# Interface mutations in a minibinder against a YNCE-like beta-propeller

The target was a YNCE-like beta-propeller domain-containing protein from Acidobacteriota.

Target sequence: MVFTSDQTKPRLAVIDTATNKVKAWVPLPGTGYGTASTQDGRWLLVAVPHENKVAVVDLEALKVVRTVDVPSAPQEILVRPDNQVAYVSCNVSHKVAAIDLAGWKVQKLIDAGKGADGLAWAAQ

Starting binder sequence: SNEFYLEGVRVRVLEVEGDAALMALTVPDPARRESSFEALALALAEDYEVDYTLEPGRPASFTFRPRER

Predicted structure:
């Protein structure tokens, strides 16, 4: 299954890749932007810029089960390959929030500077 | 300094965790954003396993791992 946020409505489309049709809609607390699934395939994180939140979607239940407060205008989400942290770019505040995936809390804020168009993780 | 350019993309190291690093990517010319990120992925693919998400008009996400050798 593939998940895509609707840029005009507060919902996430669940697309069946075998048929290329929308299988379900997941209500969001606001219009979603960047998305990333956790490495175990259990959760989908959705940036919700106008609410300053990351929504956490349970991929089995297909519903939002929690939100994480982040700095203003979260945009893109990068889940670390070790599945311990998700990084969220927060463009208005010029921060990257590091979300602990065990506790679902922002562990720290990293100064990212203005104008970030993306995030990258280089592993050893 | 903690910045460098590769394929027209400004790479800024934000944090280092052991031998791994978090970076911010900036494409100075927004008309070239998608092509610059694609060029970056191709350039790194010789030495790295590259996973990325790139959609028009949206921020990008990249993960790089050195190829086994």
């Amino acid at each position: 299954m593939v998940f895509t946020s609707d840029q005009t409505k507060p919902r996430l489309a669940v697309i069946d890749t075998a048929t290329n049709k929308v299988k379900a809609w997941v209500p969001l607390p606001g219009t979603g932007y960047g998305t990333a699934s956790t490495q175990d395939g259990r959760w989908l994180l959705v940036a919700v810029p106008h609410e300053n939140k990351v929504a956490v979607v349970d991929l089995e239940a297909l519903k939002v089960v929690r939100t994480v407060d982040v700095p203003s205008a979260p945009q893109e989400i990068l889940v670390r390959p070790d599945n311990q942290v998700a990084y969220v770019s927060c463009n208005v505040s010029h921060k990257v929030a590091a979300i602990d995936l065990a506790g679902w809390k922002v562990q720290k804020l990293i100064d990212a500077g203005k104008g970030a168009d993306g995030l990258a993780w280089a592993a050893q | 300094s903690n910045e460098f350019y590769l394929e027209g993309v400004r790479v800024r190291v934000l944090e280092v965790e052991g031998d791994a690093a978090l970076m911010a990517l900036t494409v100075p010319d927004p008309a070239r954003r998608e092509s610059s990120f694609e060029a970056l992925a191709l350039a790194l693919a010789e030495d790295y396993e590259v996973d990325y998400t790139l959609e028009p008009g949206r921020p990008a996400s990249f993960t790089f791992r050195p190829r086994e050798r």

All structures and binding effects described here, however plausible, were computed rather than measured.

## Variant 1

A24Y/R33I left predicted affinity essentially unchanged. On the binder's third strand, Ala24 had only grazed the target, whereas tyrosine reached target Ser89, Val96 and Leu119. In the first helix, Ile33 settled against target Asp117. A lost hydrogen bond from binder Thr26 to the target backbone may have offset these gains. The starting design remained the template, the best design so far.

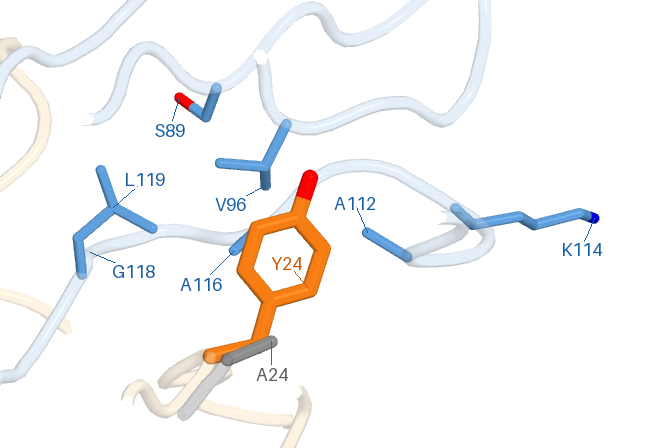
A24Y beside target Ser89, Val96 and Leu119, with the old side chain gray, the new one orange and target residues blue. The close-ups each come from a single predicted structure, whose polar contacts are dashed; the text goes by what most predictions agree on, which may be fewer bonds.

## Variant 2

M23V/L25F was predicted to impair binding. Both third-strand positions kept their backbone hydrogen bonds, and Phe25 covered target Gly118 to Ala120 as leucine had. The shorter Val23, however, lost methionine's packing against target Ala120 and Ala122. This may have contributed, as may the binder loop's loss of contact with target Tyr33.

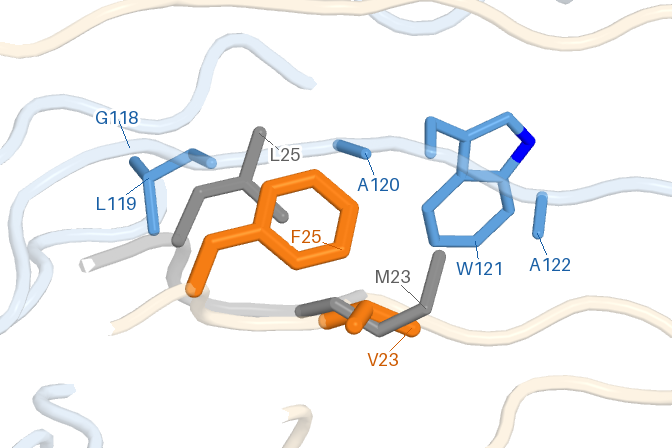
M23V/L25F alongside target Gly118 to Ala122.

## Variant 3

Predicted affinity fell sharply with L22R/F62A, and no reliable complex emerged. In the template, third-strand Leu22 lay against target Tyr87 and Trp121, and loop residue Phe62 covered target Ala120. Placing a charge against the aromatic rings or removing the phenyl group could each have been costly.

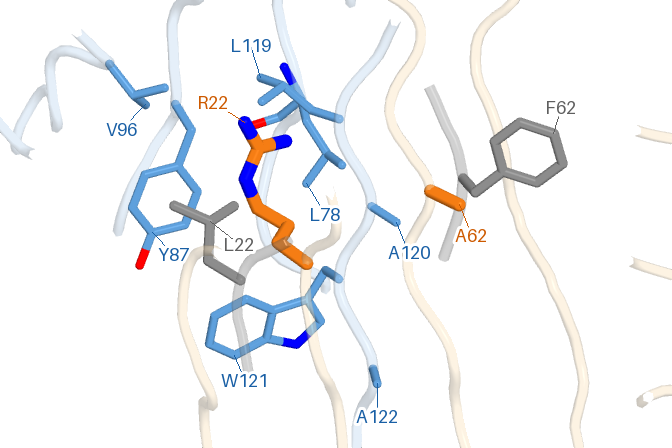
L22R/F62A laid onto the template's pose, near target Tyr87, Ala120 and Trp121.

## Variant 4

M23E/T26Q/R58V was predicted to impair binding severely, leaving the binder's placement uncertain. Glutamate put a charge where Met23 had covered two target alanines. Thr26 had hydrogen-bonded to the backbone of target Gly115, and Arg58 to target Ser5 and Tyr33, bonds that a valine side chain cannot make. The three effects could not be separated.

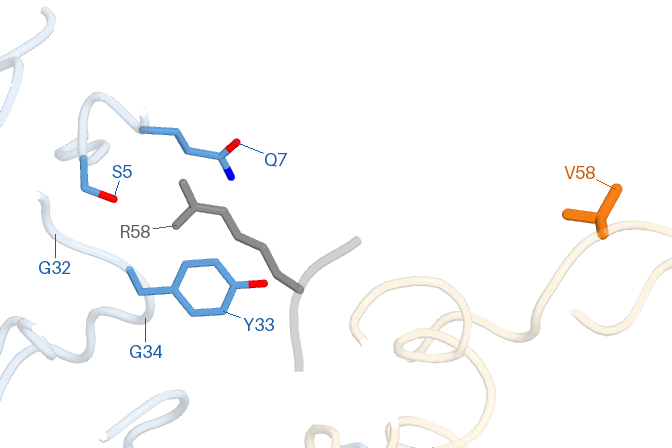
R58V laid onto the template's pose, near target Ser5, Gln7 and Tyr33.

## Variant 5

With E15R/L25Q/P66K, predicted affinity dropped steeply and no dependable pose was found. Second-strand Glu15 had formed a salt bridge with target Lys108, which arginine would be expected to repel. Glutamine brought a polar group to Leu25's nonpolar contact with target Gly118 to Ala120, while lysine replaced a loop proline resting on target Gln124.

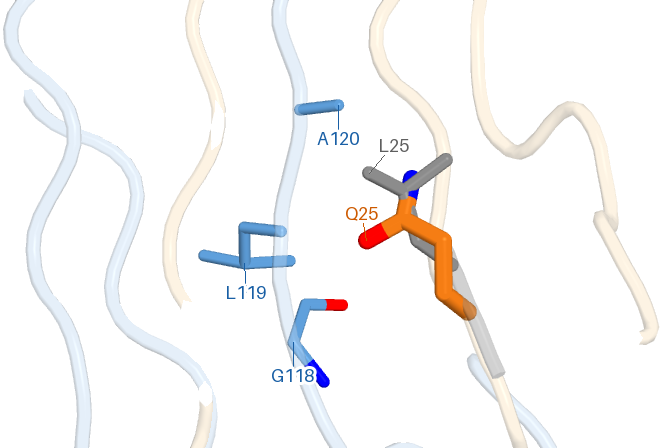
L25Q beside target Gly118, Leu119 and Ala120.

## Variant 6

S61L/F64Q was predicted to improve binding and became the template. Both mutations lay in the binder's C-terminal loop. Ser61 had contacted target Glu76, and leucine also reached target Leu78, plausibly burying more nonpolar surface. Gln64 gave up packing on target Ala120 but preserved the backbone pairing and added a hydrogen bond to the backbone of target Ala123. Either mutation could have supplied the gain.

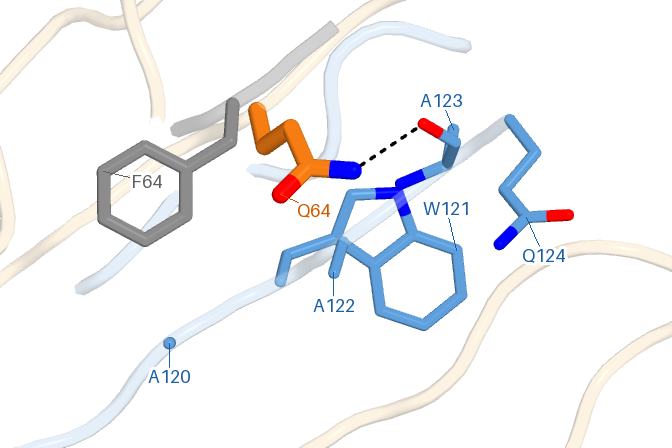
F64Q alongside target Ala120 to Gln124.

## Variant 7

E15D/A20L/L22M caused a large fall in predicted affinity. Asp15 kept the salt bridge to target Lys108 and hydrogen-bonded to target Tyr87, but no longer contacted target Ile110. On the third strand, Leu20 lay against target Arg80 to Asp82, and Met22 against target Leu78 and Tyr87. Both left target Trp121, as did binder Glu17, suggesting that the new contacts were poor compensation for that ring.

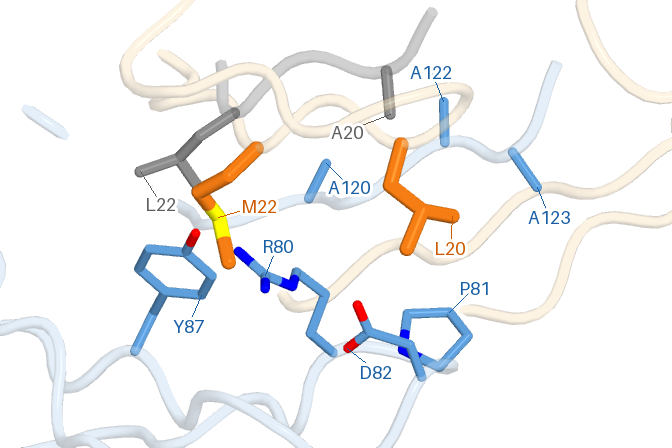
A20L/L22M near target Arg80, Pro81, Asp82 and Tyr87.

## Variant 8

L14R/A21L/Q64G was predicted to impair binding greatly. Second-strand Leu14 had packed against target Ile110 and Ala112, whereas arginine offered only a hydrogen bond to the backbone of target Asp111. Leu21 added nothing to alanine's backbone pairing, and Gly64 lost glutamine's side-chain contacts. Reduced packing was a likely cause.

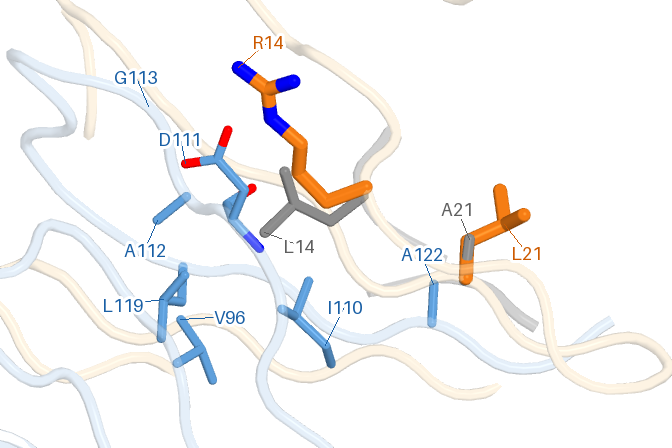
L14R/A21L near target Ile110, Asp111, Ala112 and Ala122.

## Variant 9

Predicted affinity fell with E15M/R65Y. Met15 lay against target Tyr87, Lys108 and Ile110 but could not form glutamate's salt bridge. In the loop, Tyr65 contacted target Pro81 just as arginine had. Despite new salt bridges elsewhere, the missing charge pair and the withdrawal of binder Glu17 and Leu22 from target Trp121 may explain the decline.

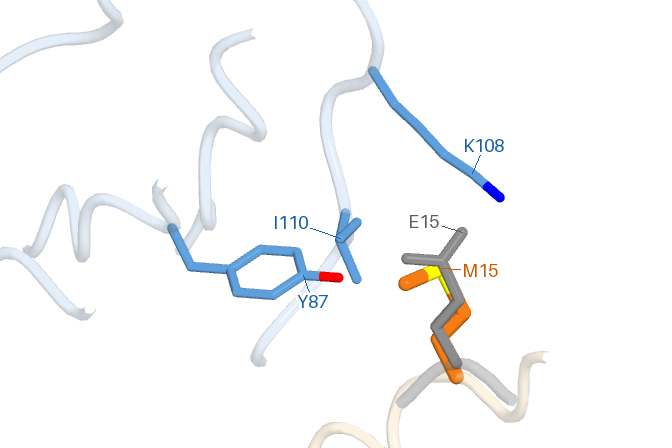
E15M beside target Tyr87, Lys108 and Ile110.

## Variant 10

R12I/E15F/Q64E was predicted to impair binding heavily and yielded no trustworthy complex. Second-strand Arg12 had hydrogen-bonded to the backbone of target Ala112, and Glu15 had paired with target Lys108. Neither nonpolar replacement could do the same. Glutamate at 64 also lacked the amide donor that had probably bonded to the backbone of target Ala123.

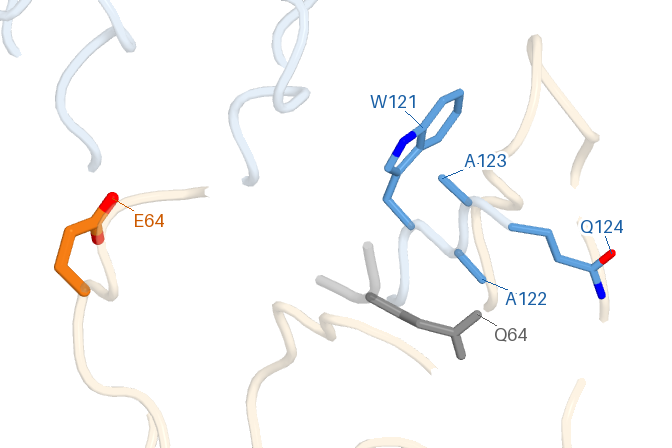
Q64E laid onto the template's pose, alongside target Trp121 to Gln124.

## Variant 11

L61V/F62L made no appreciable difference to predicted affinity, and the template was retained. Val61 still contacted target Glu76 and Leu78, while Leu62 preserved both the backbone pairing and the packing on target Ala120. In this pose, smaller hydrophobic side chains apparently sufficed at both loop positions.

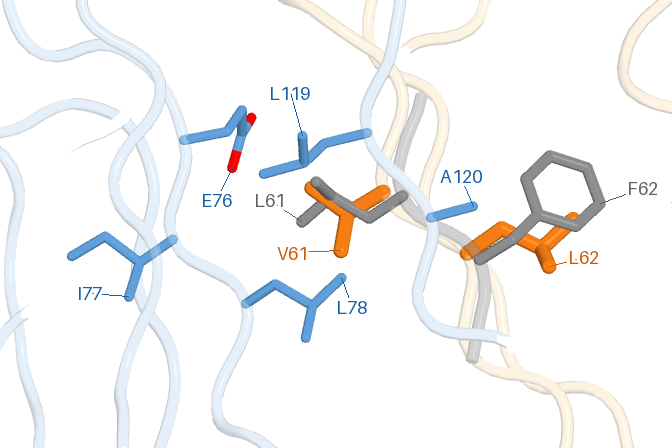
L61V/F62L near target Glu76, Leu78 and Ala120.

## Variant 12

Predicted affinity fell markedly for A20L/Y48F/A60I, which could not be placed with confidence. Binder Ala20 had fitted against target Trp121 and Ala123, where leucine may have been too bulky, consistent with variant 7. Phe48 removed the hydroxyl from a loop residue touching target Gln124, and Ile60 added bulk where alanine paired with the target backbone.

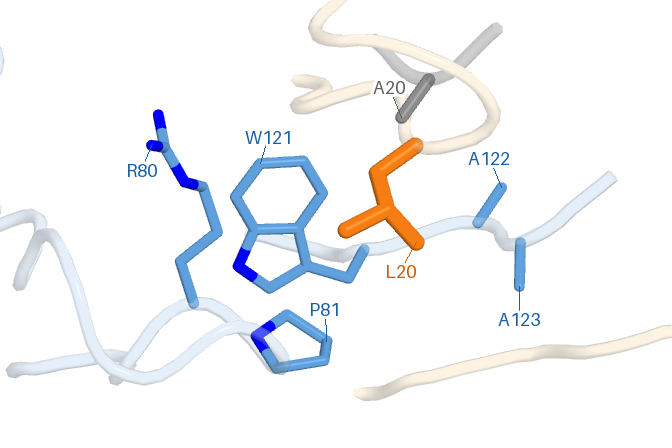
A20L near target Arg80, Pro81, Trp121 and Ala123.

## Variant 13

L14I/G57P/L61F was predicted to improve binding and became the template. Ile14 kept leucine's contacts with target Ile110 and Ala112 and added target Val96. Pro57 had no persistent contact, and Phe61 left target Glu76 and Leu78, merely brushing target Ile15.

The pose had shifted. Binder residues 49 to 53, in and just beyond the fourth strand, now paired with target Leu119 to Ala123, replacing the loop around residues 60 to 64. Proline, which restricts the backbone and lacks an amide hydrogen, may have encouraged this rearrangement, but no mutation was tested alone.

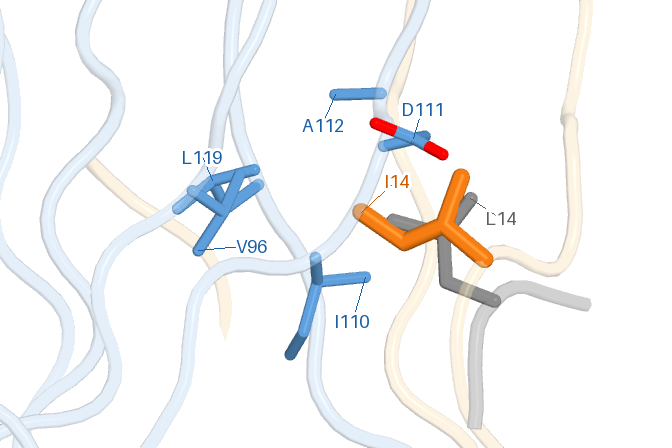
L14I beside target Val96, Ile110 and Ala112.

## Variant 14

Y52R/R67H was predicted to impair binding substantially. On the fourth strand, Arg52 still contacted target Ala120, while position 67 stayed off the interface. A charge probably suited this nonpolar site poorly, and nearby binder residues loosened: Val50 left target Ala122, and Thr53 lost its hydrogen bond to target Glu76.

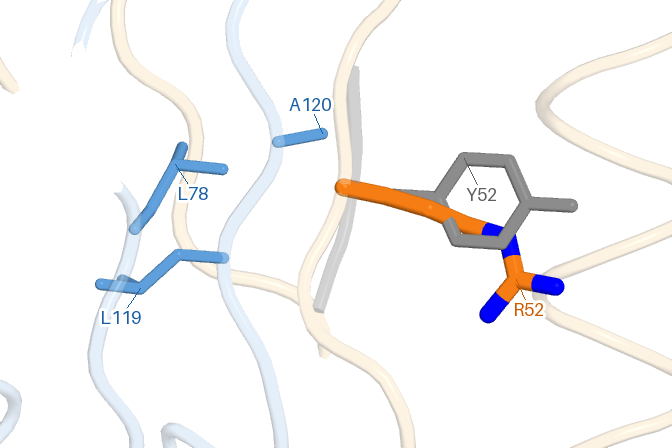
Y52R near target Leu78, Leu119 and Ala120.

## Variant 15

E15D/L22I/Y52L lowered predicted affinity considerably. Asp15 again kept the bridge to target Lys108 while trading target Ile110 for Tyr87. Ile22 exchanged target Trp121 for Arg80, and binder Glu17 and Ala20 also left the tryptophan, echoing variant 7. Leu52 retained contact with target Ala120, so the uncovered tryptophan offered the more visible explanation.

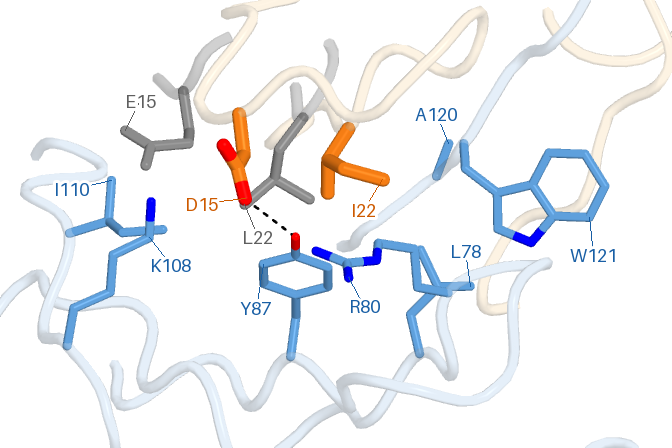
E15D/L22I near target Arg80, Tyr87, Lys108 and Trp121.

## Variant 16

A large fall in predicted affinity accompanied D47S/F61M/F62A. All three loop positions had been marginal to the template's interface. Ser47 and Met61 remained so, and Ala62 gained a backbone hydrogen bond to target Thr4. These contacts did not explain the decline, although binder Arg33 lost its salt bridge to target Glu76, pairing with target Asp117 instead.

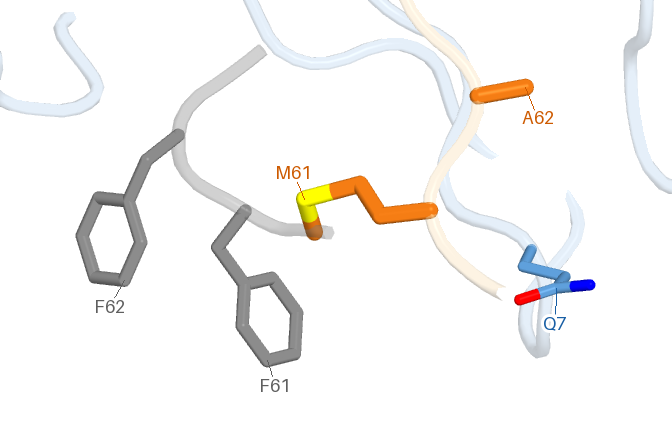
F61M/F62A near target Gln7, with the template binder laid onto the variant's pose.

## Variant 17

R10E/P59L/T63Q was predicted to impair binding strongly. Second-strand Arg10 had grazed target Lys114, and loop residues Pro59 and Thr63 the target's N-terminal segment. None of their replacements held a lasting contact. The damage may have been indirect, since binder Val50 and Thr53 lost the same interactions as in variant 14.

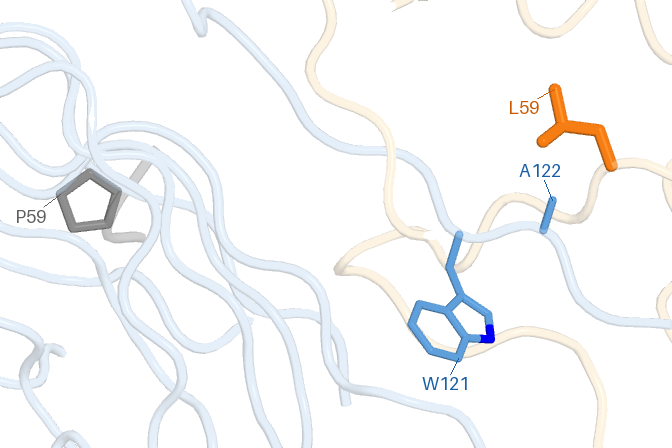
P59L with target Trp121 and Ala122, the template binder laid onto the variant's pose.

## Variant 18

With L25F/F61S, predicted affinity fell far below the template's. As in variant 2, Phe25 reproduced leucine's contacts with target Gly118 to Ala120, yet neighboring binder residue 23 lost its packing on target Ala120, hinting that the ring disturbed the strand's fit. Ser61 only skimmed target Val2, but a contribution from this mutation could not be excluded.

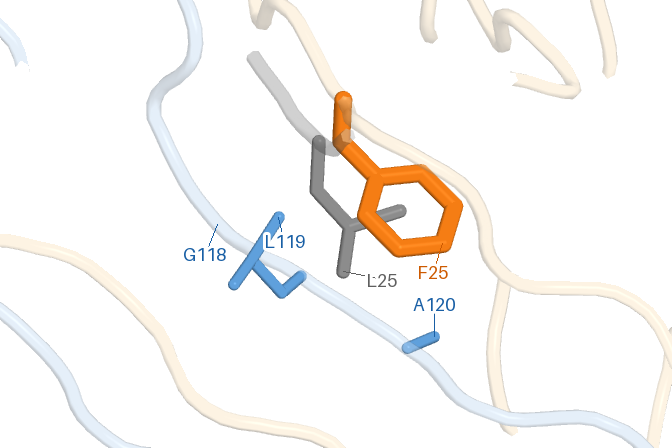
L25F beside target Gly118, Leu119 and Ala120.

## Variant 19

E15D/L22F/R69N was predicted to impair binding severely. Asp15 bridged target Arg80 and Lys108 but left target Ile110. Phe22 kept target Tyr87 and Trp121 and added Arg80 and Pro81, while terminal residue 69 remained uninvolved. The pose shifted, and binder Glu17 and Ala20 again left target Trp121. Because E15D always accompanied a mutation at 22, their effects stayed entangled.

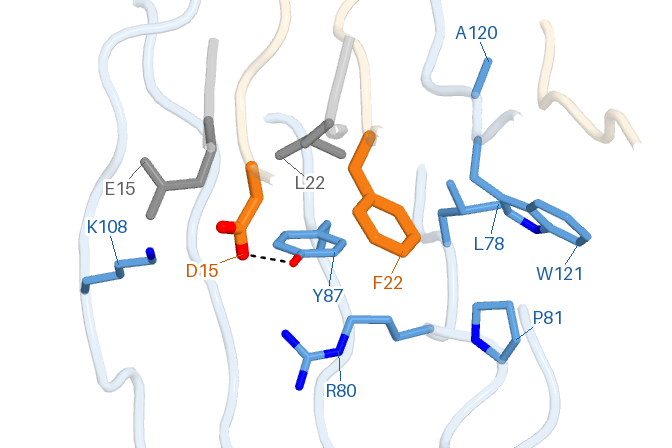
E15D/L22F near target Arg80, Tyr87, Lys108 and Trp121.

## The resulting design and the target's preferences

Variant 13 was the best design, with a confidently modelled interface and far higher predicted affinity than the start. It carried L14I, G57P, S61F and F64Q.

Final binder sequence: SNEFYLEGVRVRVIEVEGDAALMALTVPDPARRESSFEALALALAEDYEVDYTLEPPRPAFFTQRPRER

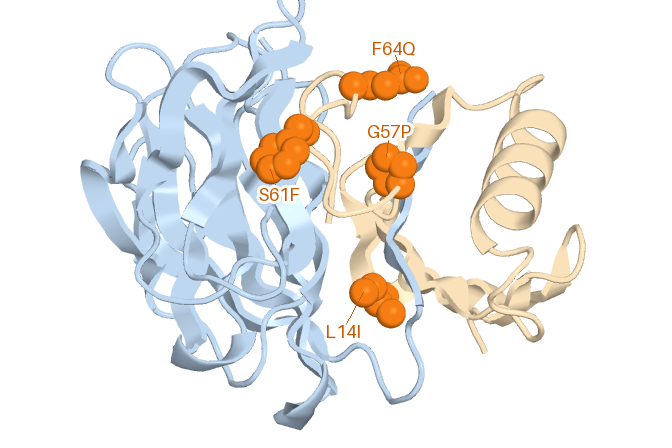
The whole final complex, with the target pale blue, the binder pale orange and side chains that differ from the start as orange spheres.

The predictions favored a binder that paired its backbone with target Asp117 to Ala123 from both sides, through residues 21 to 25 and 49 to 53. Binder Met23, Leu25, Val50 and Tyr52 covered this largely nonpolar stretch. Around target Trp121 and Tyr87, the preferred combination was a small alanine at binder position 20 and leucine at 22, with Glu17 lying against the tryptophan. An aliphatic residue at binder position 14, isoleucine in the best design, suited target Val96, Ile110 and Ala112.

Polar contacts bordered this core. Glutamate was favored at binder position 15, where it reached both target Lys108 and Ile110. Binder Arg12 and Thr26 bonded to the backbone of target loop 112 to 115, and binder Arg33 and Thr53 engaged target Glu76. Pro57, Phe61 and Gln64 belonged to the favored sequence despite little direct contact, so peripheral residues could not be assumed to be free to change.

The predictions disfavored variants with charged or polar residues at binder positions 14, 22, 23, 25 or 52, extra bulk at 20 or 25, or any tested replacement of Glu15 or Leu22. Since mutations were always combined, these were patterns rather than isolated effects. New contacts around target Arg80 never made up for lost packing on target Trp121.